# A nanobody against the ribosomal processing protease Prp

The starting design was a nanobody (VHH) set against a helix and the neighboring strands of Prp, a ribosomal processing cysteine protease from Eubacteriales. Binding was never measured; all structures and outcomes here are computed predictions.

Target sequence: MICVRLYFKNYNLYRFRVEGHANYSRHGSDIVCAGVSTLVLTTINSIDAFLDETISINEQDEKKGIIDCTFLERENGVYNAQTTILLKSMVLGLESIEQKYGEYISIKKLKPKDFR

Starting nanobody: QLQLQESGPGLVKPSETLSLTCTVSGGSVGTLGYDDGWIRQPPGKGLEWIGHISFIGSPKYNPSLENRVTISVDTSKNQFSLKLSSVTAADTAVYYCARFDLEDEDDDGPSIDYRGQGTLVTVSS

Structure prediction before any mutation:
Amino acid sequence: MICVRLYFKNYNLYRFRVEGHANYSRHGSDIVCAGVSTLVLTTINSIDAFLDETISINEQDEKKGIIDCTFLERENGVYNAQTTILLKSMVLGLESIEQKYGEYISIKKLKPKDFR
Amino acid sequence: QLQLQESGPGLVKPSETLSLTCTVSGGSVGTLGYDDGWIRQPPGKGLEWIGHISFIGSPKYNPSLENRVTISVDTSKNQFSLKLSSVTAADTAVYYCARFDLEDEDDDGPSIDYRGQGTLVTVSS
């Protein structure tokens, strides 16, 4: 199962974590893994290539299927509108995959651990 | 100030469809990171989660109700709705529209951030 954690502050995404591997079932899990990987990496690469956004990679491990990144300006309450649209597009895509393949992907929407 | 207000018929005949609307003011339906939806409280019982819908219109439903329930969003009217088909007396309850909060990473399940005052719906001949 792929686990997606979306971290929000002031109605804005500032960090996400995607982790997990395809289940032993090759057809369903292969499609979901490919879709999630393409969606997430295209979003990161688009932000990095086209926008002035600082992306901090907290963890990345291709063998374990882990990517965890923080958008530092967004963590500090500075929200670029173009980055916001790209991240909304990513969340839309992830939720669309979950709706069709809900046994292979789970999405949680979280506040920060030290949120007060 | 965000406010949620339920509206719809208070009496529904058995086997028909219960239909309610929630009007949002002081905020917007389809806010990223929040889910909007419905809970109910049958007489003398606890709160039961019915379902909610994400900012893109992706619904999640209580498995005990999922074959009878539809939640939808109308962003142009700043409203979301509940339809519950094939109702019986067991569906008599106070119905609340609600906005669900973000989860704590260490806690299970979402909490309710805002809730309407509720509307009683009676299923009776």

Numbering runs sequentially along each chain, without an antibody scheme. In CDR1, Leu32 lay against target Phe8, Lys88 and Val91, while Asp35 paired with target Lys109. CDR2 covered the helix through Ser54, Phe55, Ile56 and Lys60. CDR3 ran alongside target residues 109 to 111, joined to them by the backbone hydrogen bonds of Glu103. Each design mutated the current lead, initially this nanobody.

## 1. Asp35→Tyr, Asp104→Trp, Glu105→Ile

Asp35 formed a salt bridge with target Lys109, and Asp104 grazed Leu110 and Lys111. Glu105 paired with target Arg5 and hydrogen-bonded to Tyr7. With these mutations, the binder was predicted to bind less tightly. No reliable pose emerged, perhaps because three acids had been removed from a basic surface.

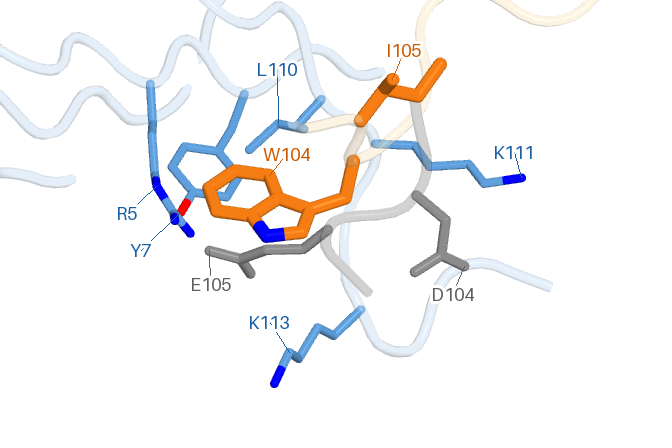
Glu105→Ile and Asp104→Trp overlaid on the earlier pose near target Arg5, Tyr7 and Lys111, with old side chains gray, new ones orange and target residues blue. In every panel, a dashed line is a polar contact in that particular model; the description keeps to bonds found in a majority of the models.

## 2. Tyr34→Met, Leu102→Tyr

Tyr34 rested on target Tyr11, and Leu102 on target Phe8 and residues 109 to 111. The computed outcome was no real change in binding, and the lead was kept. Both replacements retained those partners, suggesting that these sites accept other large side chains.

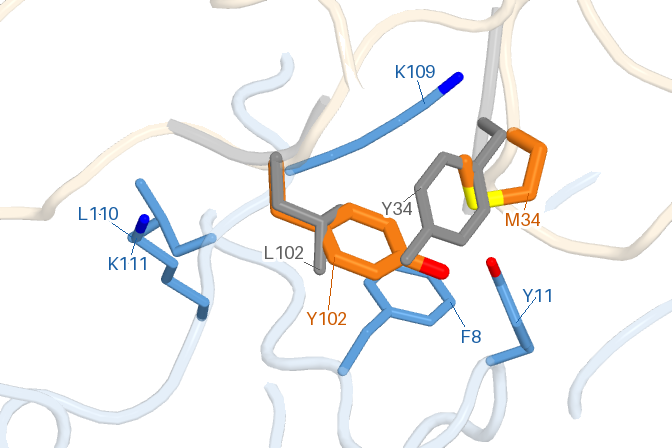
Leu102→Tyr and Tyr34→Met beside target Phe8, Tyr11 and Leu110.

## 3. Leu32→Met, Gly33→Glu, Glu105→Trp

Leu32 touched target Phe8, Lys88 and Val91, Gly33 skirted Phe8 and Lys109, and Glu105 paired with target Arg5. The predicted effect on binding was unfavorable. The binder could not be placed with confidence, so crowding at position 33 and a lost salt bridge are only possible causes.

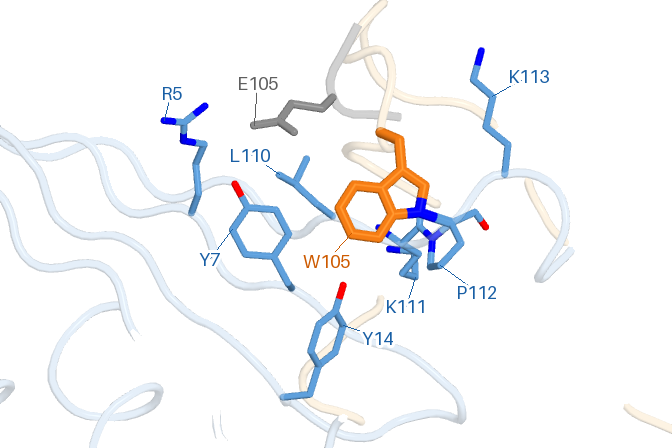
Glu105→Trp near target Arg5, Tyr7 and Lys113.

## 4. Gly33→Ala, Glu103→Gln

Gly33 scarcely reached target Phe8, while Glu103 bonded backbone to backbone with target Lys109 and Lys111. With both mutations, the binder was expected to bind about as tightly, and neither was retained. Ala33 met target Phe8 and Tyr11, and Gln103 kept the backbone bonds while adding target Leu110. Binder Thr31 lost its contact with Tyr11, possibly offsetting these gains.

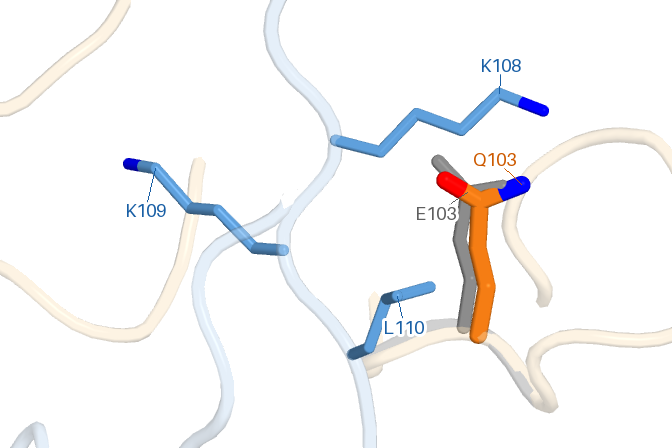
Glu103→Gln beside target Lys108, Lys109 and Leu110.

## 5. Ser54→Tyr, Ile56→Asn

On the target helix, Glu95 accepted a hydrogen bond from binder Ser54 and, with Leu92, supported binder Ile56. The outcome was a predicted loss of binding, without a dependable pose. Tyrosine may have been too large for a place where a short hydroxyl side chain already reached the target.

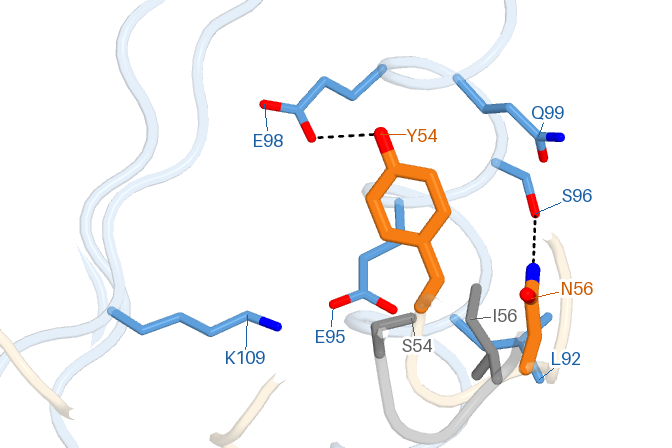
Ser54→Tyr and Ile56→Asn near target Leu92 and Glu95.

## 6. Lys60→Arg, Glu103→Asp

Lys60 paired with target Glu98, and Glu103 held the target backbone at Lys109 and Lys111. The modelled effect on binding was unfavorable, and the pose was uncertain. Both charges were conserved, which suggests that side-chain shape or backbone preference mattered; aspartate suits an extended strand less well than glutamate.

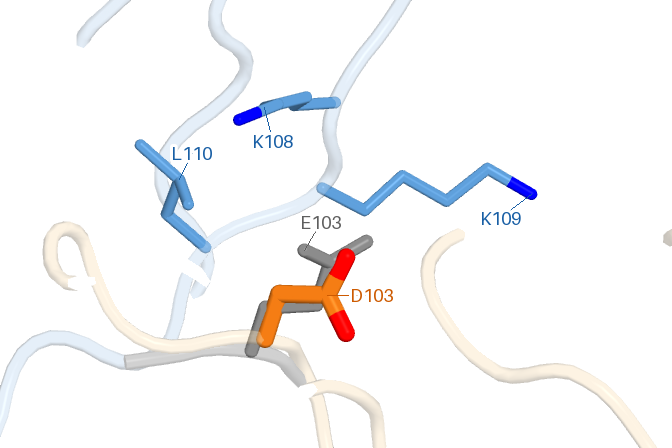
Glu103→Asp near target Lys108, Lys109 and Leu110.

## 7. Gly33→Ser, Ser58→Gly

Gly33 lightly brushed target Phe8 and Lys109, as Ser58 did target Glu95 and Gln99. With these mutations, predicted binding weakened, and no convincing pose remained. Such marginal contacts do not explain the result, although moving a glycine can alter loop conformations.

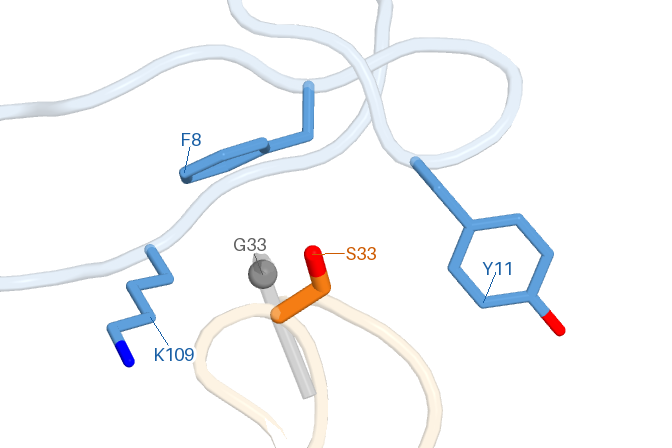
Gly33→Ser near target Phe8, Tyr11 and Lys109.

## 8. Leu32→Arg, Asp104→Asn

Leu32 nestled among target Phe8, Lys88 and Val91, whereas Asp104 only grazed target Leu110 and Lys111. The result was a computed loss of binding. No trustworthy pose was found, but arginine would plausibly fit poorly in a hydrophobic patch bordered by lysine.

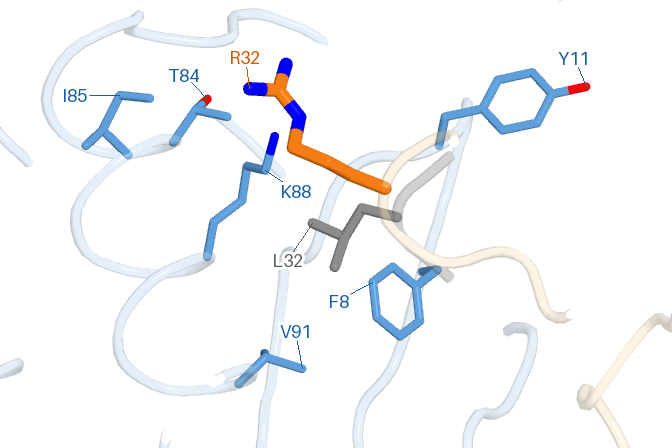
Leu32→Arg overlaid on the earlier pose among target Phe8, Lys88 and Val91.

## 9. Tyr34→Lys, Ser58→Arg

Tyr34 leaned on target Tyr11, and Ser58 lay just within reach of target Glu95 and Gln99. The expected effect on binding was unfavorable, with the placement unresolved. Lysine may have been a poorer partner for the target's aromatic ring, though the arginine could equally have been responsible.

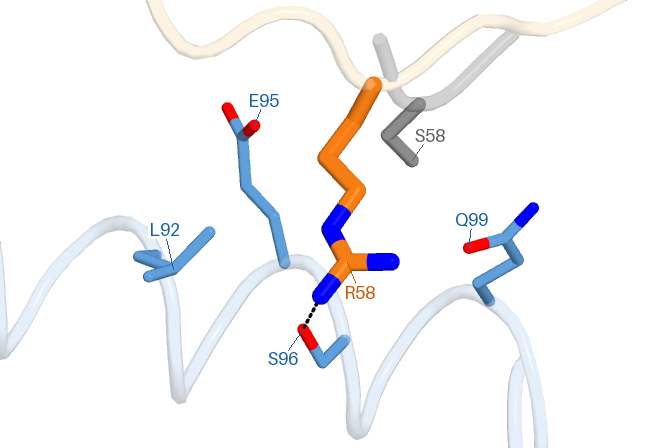
Ser58→Arg near target Glu95, Ser96 and Gln99.

## 10. Gly33→Ala, Ile56→Ser, Leu102→Ala

Gly33 made little contact, Ile56 covered target Leu92 and Glu95, and Leu102 touched target Phe8 and residues 109 to 111. With all three mutations, the binder was predicted to bind far more tightly, and it became the current lead.

Ala33 settled against target Phe8 and Tyr11. Ser56 still touched target Leu92 and now hydrogen-bonded to Glu95, giving that carboxylate a polar partner. Ala102 gave up target Phe8, while binder Leu32 gained target Leu13 and a backbone hydrogen bond to Lys109. Smaller side chains may have let the loops seat more closely, even though binder Glu105 lost its bonds to target Arg5 and Tyr7. No single mutation can be credited, and Ala33 had brought no net gain in design 4.

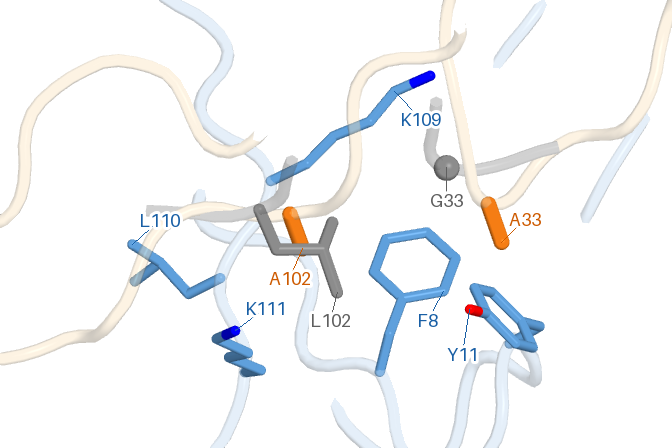
Leu102→Ala and Gly33→Ala beside target Phe8, Tyr11 and Lys109.

## 11. Leu32→Asn, Ser58→Trp

Leu32 now contacted target Phe8, Leu13, Lys88 and Val91, and Ser58 rested on target Gln99. The outcome was a large predicted loss of binding. Asn32 retained only target Lys88, while Trp58 lay on target Ser96 and Gln99, and binder Pro59 lost its backbone bond to Gln99. Uncovering the hydrophobic patch was probably costly.

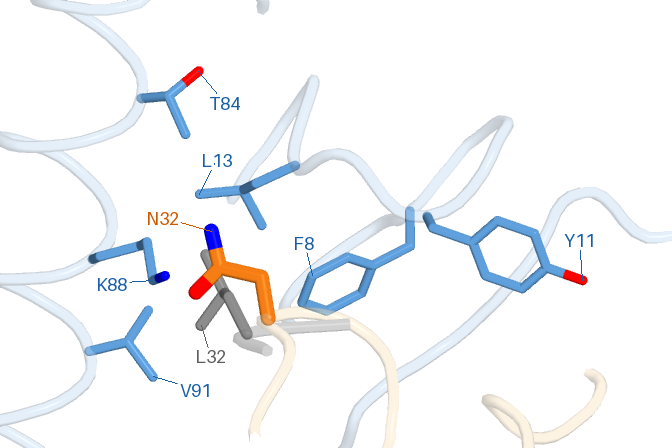
Leu32→Asn among target Phe8, Leu13, Lys88 and Val91.

## 12. Phe55→Gly, Ser111→Phe

Phe55 spanned target Lys88, Val91 and Leu92, while binder Ser111 hardly met target Lys111. The computed effect on binding was strongly unfavorable, leaving no reliable pose. Removing the ring from the helix's nonpolar face was a likely cause, though added bulk in CDR3 may have contributed.

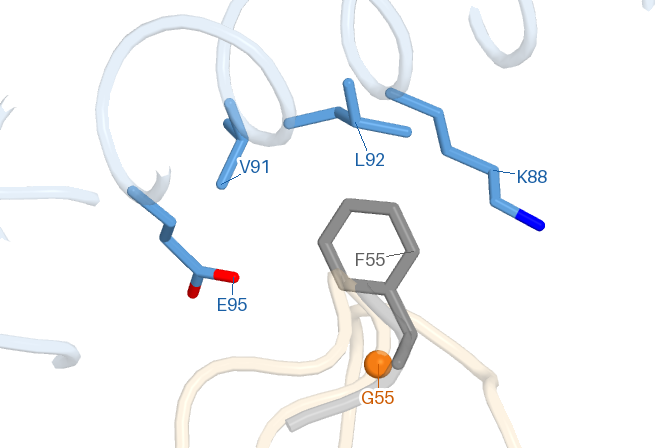
Phe55→Gly overlaid on the earlier pose against target Lys88, Val91 and Leu92.

## 13. Phe55→Pro, Ser58→Asn

Phe55 covered the same helical face, and Ser58 touched target Gln99. With this pair, the binder was expected to bind far less tightly, and its position was uncertain. A second large loss on replacing Phe55 pointed to a need for its broad hydrophobic side chain, although neither design changed it alone.

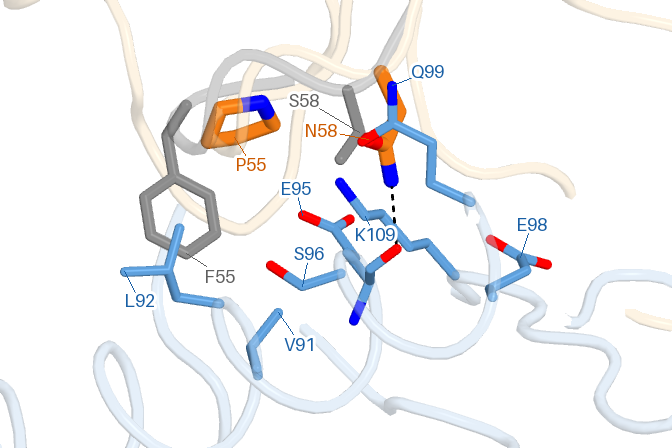
Phe55→Pro and Ser58→Asn near target Val91, Leu92 and Gln99.

## 14. Asp35→Gln, Lys60→Arg, Asp106→Lys

The original residues formed salt bridges with target Lys109, Glu98 and Lys113, respectively. The modelled outcome was a loss of binding. Arg60 preserved its bridge, but Gln35 scarcely reached target Lys109 and Lys106 found no steady partner. The two broken ion pairs were the likeliest explanation.

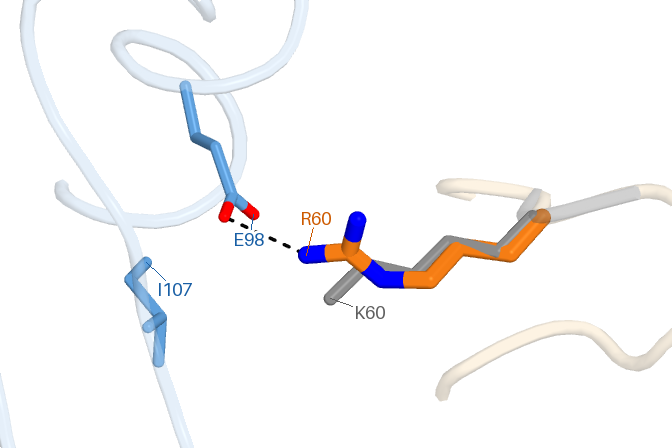
Lys60→Arg beside target Glu98 and Ile107.

## 15. Ser56→Lys, Ser58→Tyr, Ala102→Gln

Ser56 hydrogen-bonded to target Glu95, Ser58 touched target Gln99, and Ala102 lay along target residues 109 to 111. The predicted effect on binding was strongly unfavorable. Lys56 lost the hydrogen bond, Tyr58 spread across the helix, and Gln102 reached target Phe8. Binder Leu32 lost target Leu13, suggesting that added bulk undid the closer seating.

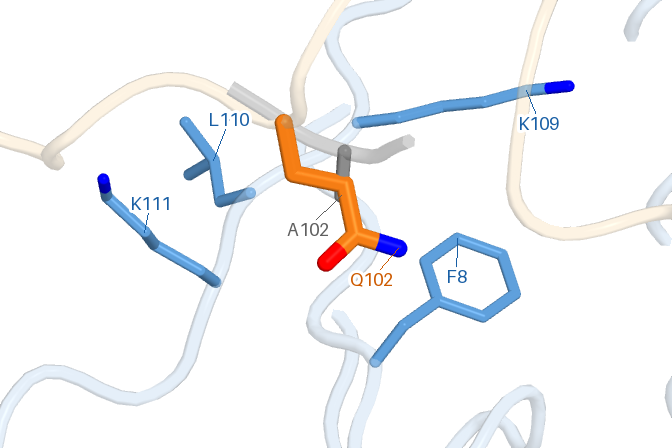
Ala102→Gln beside target Phe8, Lys109, Leu110 and Lys111.

## 16. Asp35→Phe, Ser58→Leu

Asp35 paired with target Lys109, and Ser58 adjoined target Gln99. With these mutations, the binder was predicted to bind less tightly. Phe35 lay against the lysine, and Leu58 met target Glu95 and Ser96. Nonpolar contact with these polar residues apparently could not replace a salt bridge.

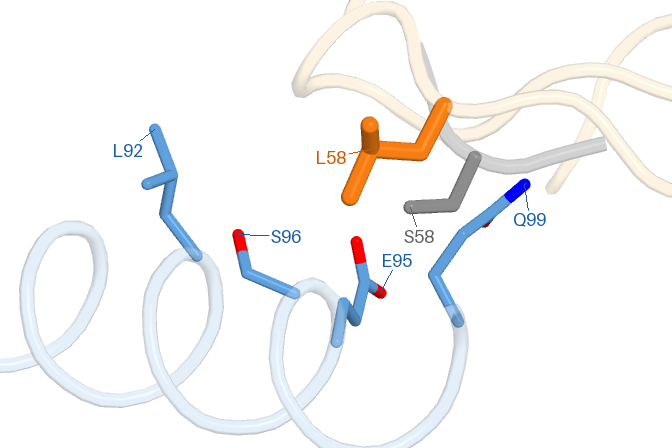
Ser58→Leu beside target Glu95, Ser96 and Gln99.

## 17. Leu32→Gly, Tyr34→Ser, Asp101→Leu

Leu32 filled the patch around target Phe8, Tyr34 rested on target Tyr11, and Asp101 grazed target Tyr11 and Lys111. The outcome was a large computed loss of binding, and the pose shifted. Gly32 kept only its backbone bond, and Ser34 made little contact. Leu101 reached target Tyr11 and Lys109, but seemingly could not offset the packing lost from CDR1.

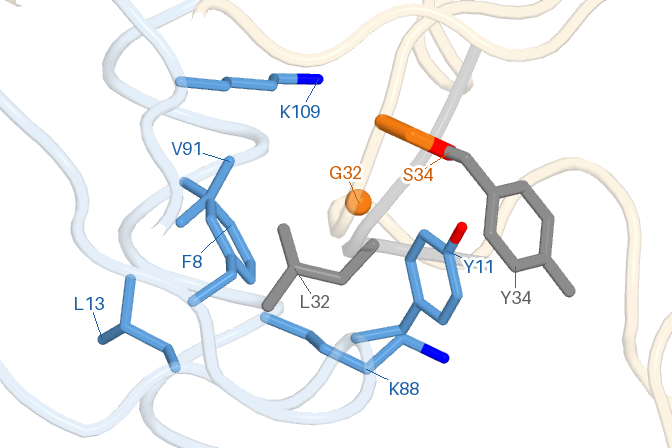
Leu32→Gly and Tyr34→Ser near target Phe8, Tyr11 and Leu13.

## 18. Tyr34→Leu, Glu103→Gln

Tyr34 contacted target Tyr11, and Glu103 made backbone bonds to target Lys109 and Lys111. The predicted effect on binding was favorable, making this design the current lead. Leu34 stayed on target Tyr11, while Gln103 kept both bonds and added contact with target Leu110. That packing may have helped, but it also appeared in design 4 without a net gain, so the credit cannot be assigned.

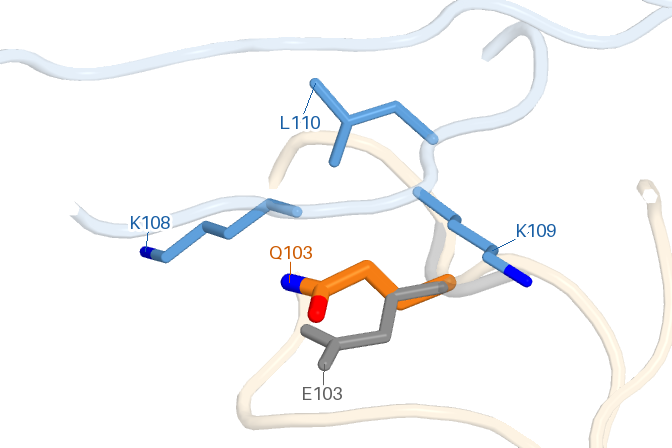
Glu103→Gln alongside target Lys108, Lys109 and Leu110.

## The resulting interface

Design 18 was the best overall, with predicted binding far better than at the start. It carried Gly33→Ala, Tyr34→Leu, Ile56→Ser, Leu102→Ala and Glu103→Gln.

Final nanobody: QLQLQESGPGLVKPSETLSLTCTVSGGSVGTLALDDGWIRQPPGKGLEWIGHISFSGSPKYNPSLENRVTISVDTSKNQFSLKLSSVTAADTAVYYCARFDAQDEDDDGPSIDYRGQGTLVTVSS

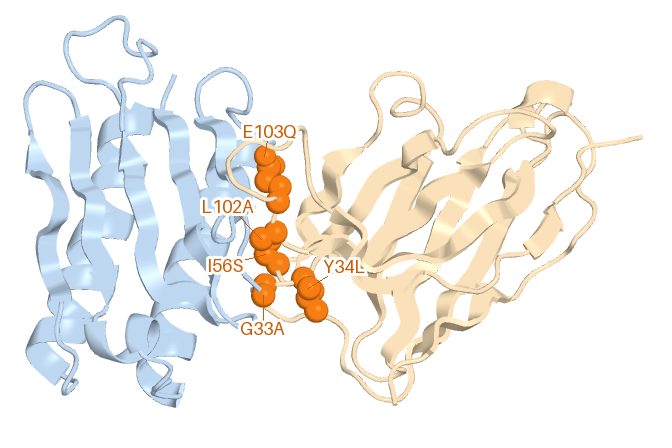
The final complex, with the target pale blue, the binder pale orange and side chains that differ from the start as orange spheres.

Because mutations always came in groups, preferences at single positions are inferences. The predictions favor two hydrophobic anchors: binder Leu32 among target Phe8, Leu13 and Val91, and binder Phe55 on the helix. Around them, they favor complementary charges, with binder Asp35, Asp106 and Lys60 facing target Lys109, Lys113 and Glu98. Position 34 suits a sizeable hydrophobic side chain against target Tyr11, and position 103 a glutamine or glutamate that keeps the backbone pairing.

They also favor the small residues Ala33, Ser56 and Ala102 in combination, along with Ser58, every replacement of which accompanied weaker predicted binding. They argue against shrinking the anchors or making them polar, removing the acids that face target lysines, and adding bulk where the loops approach the target closely.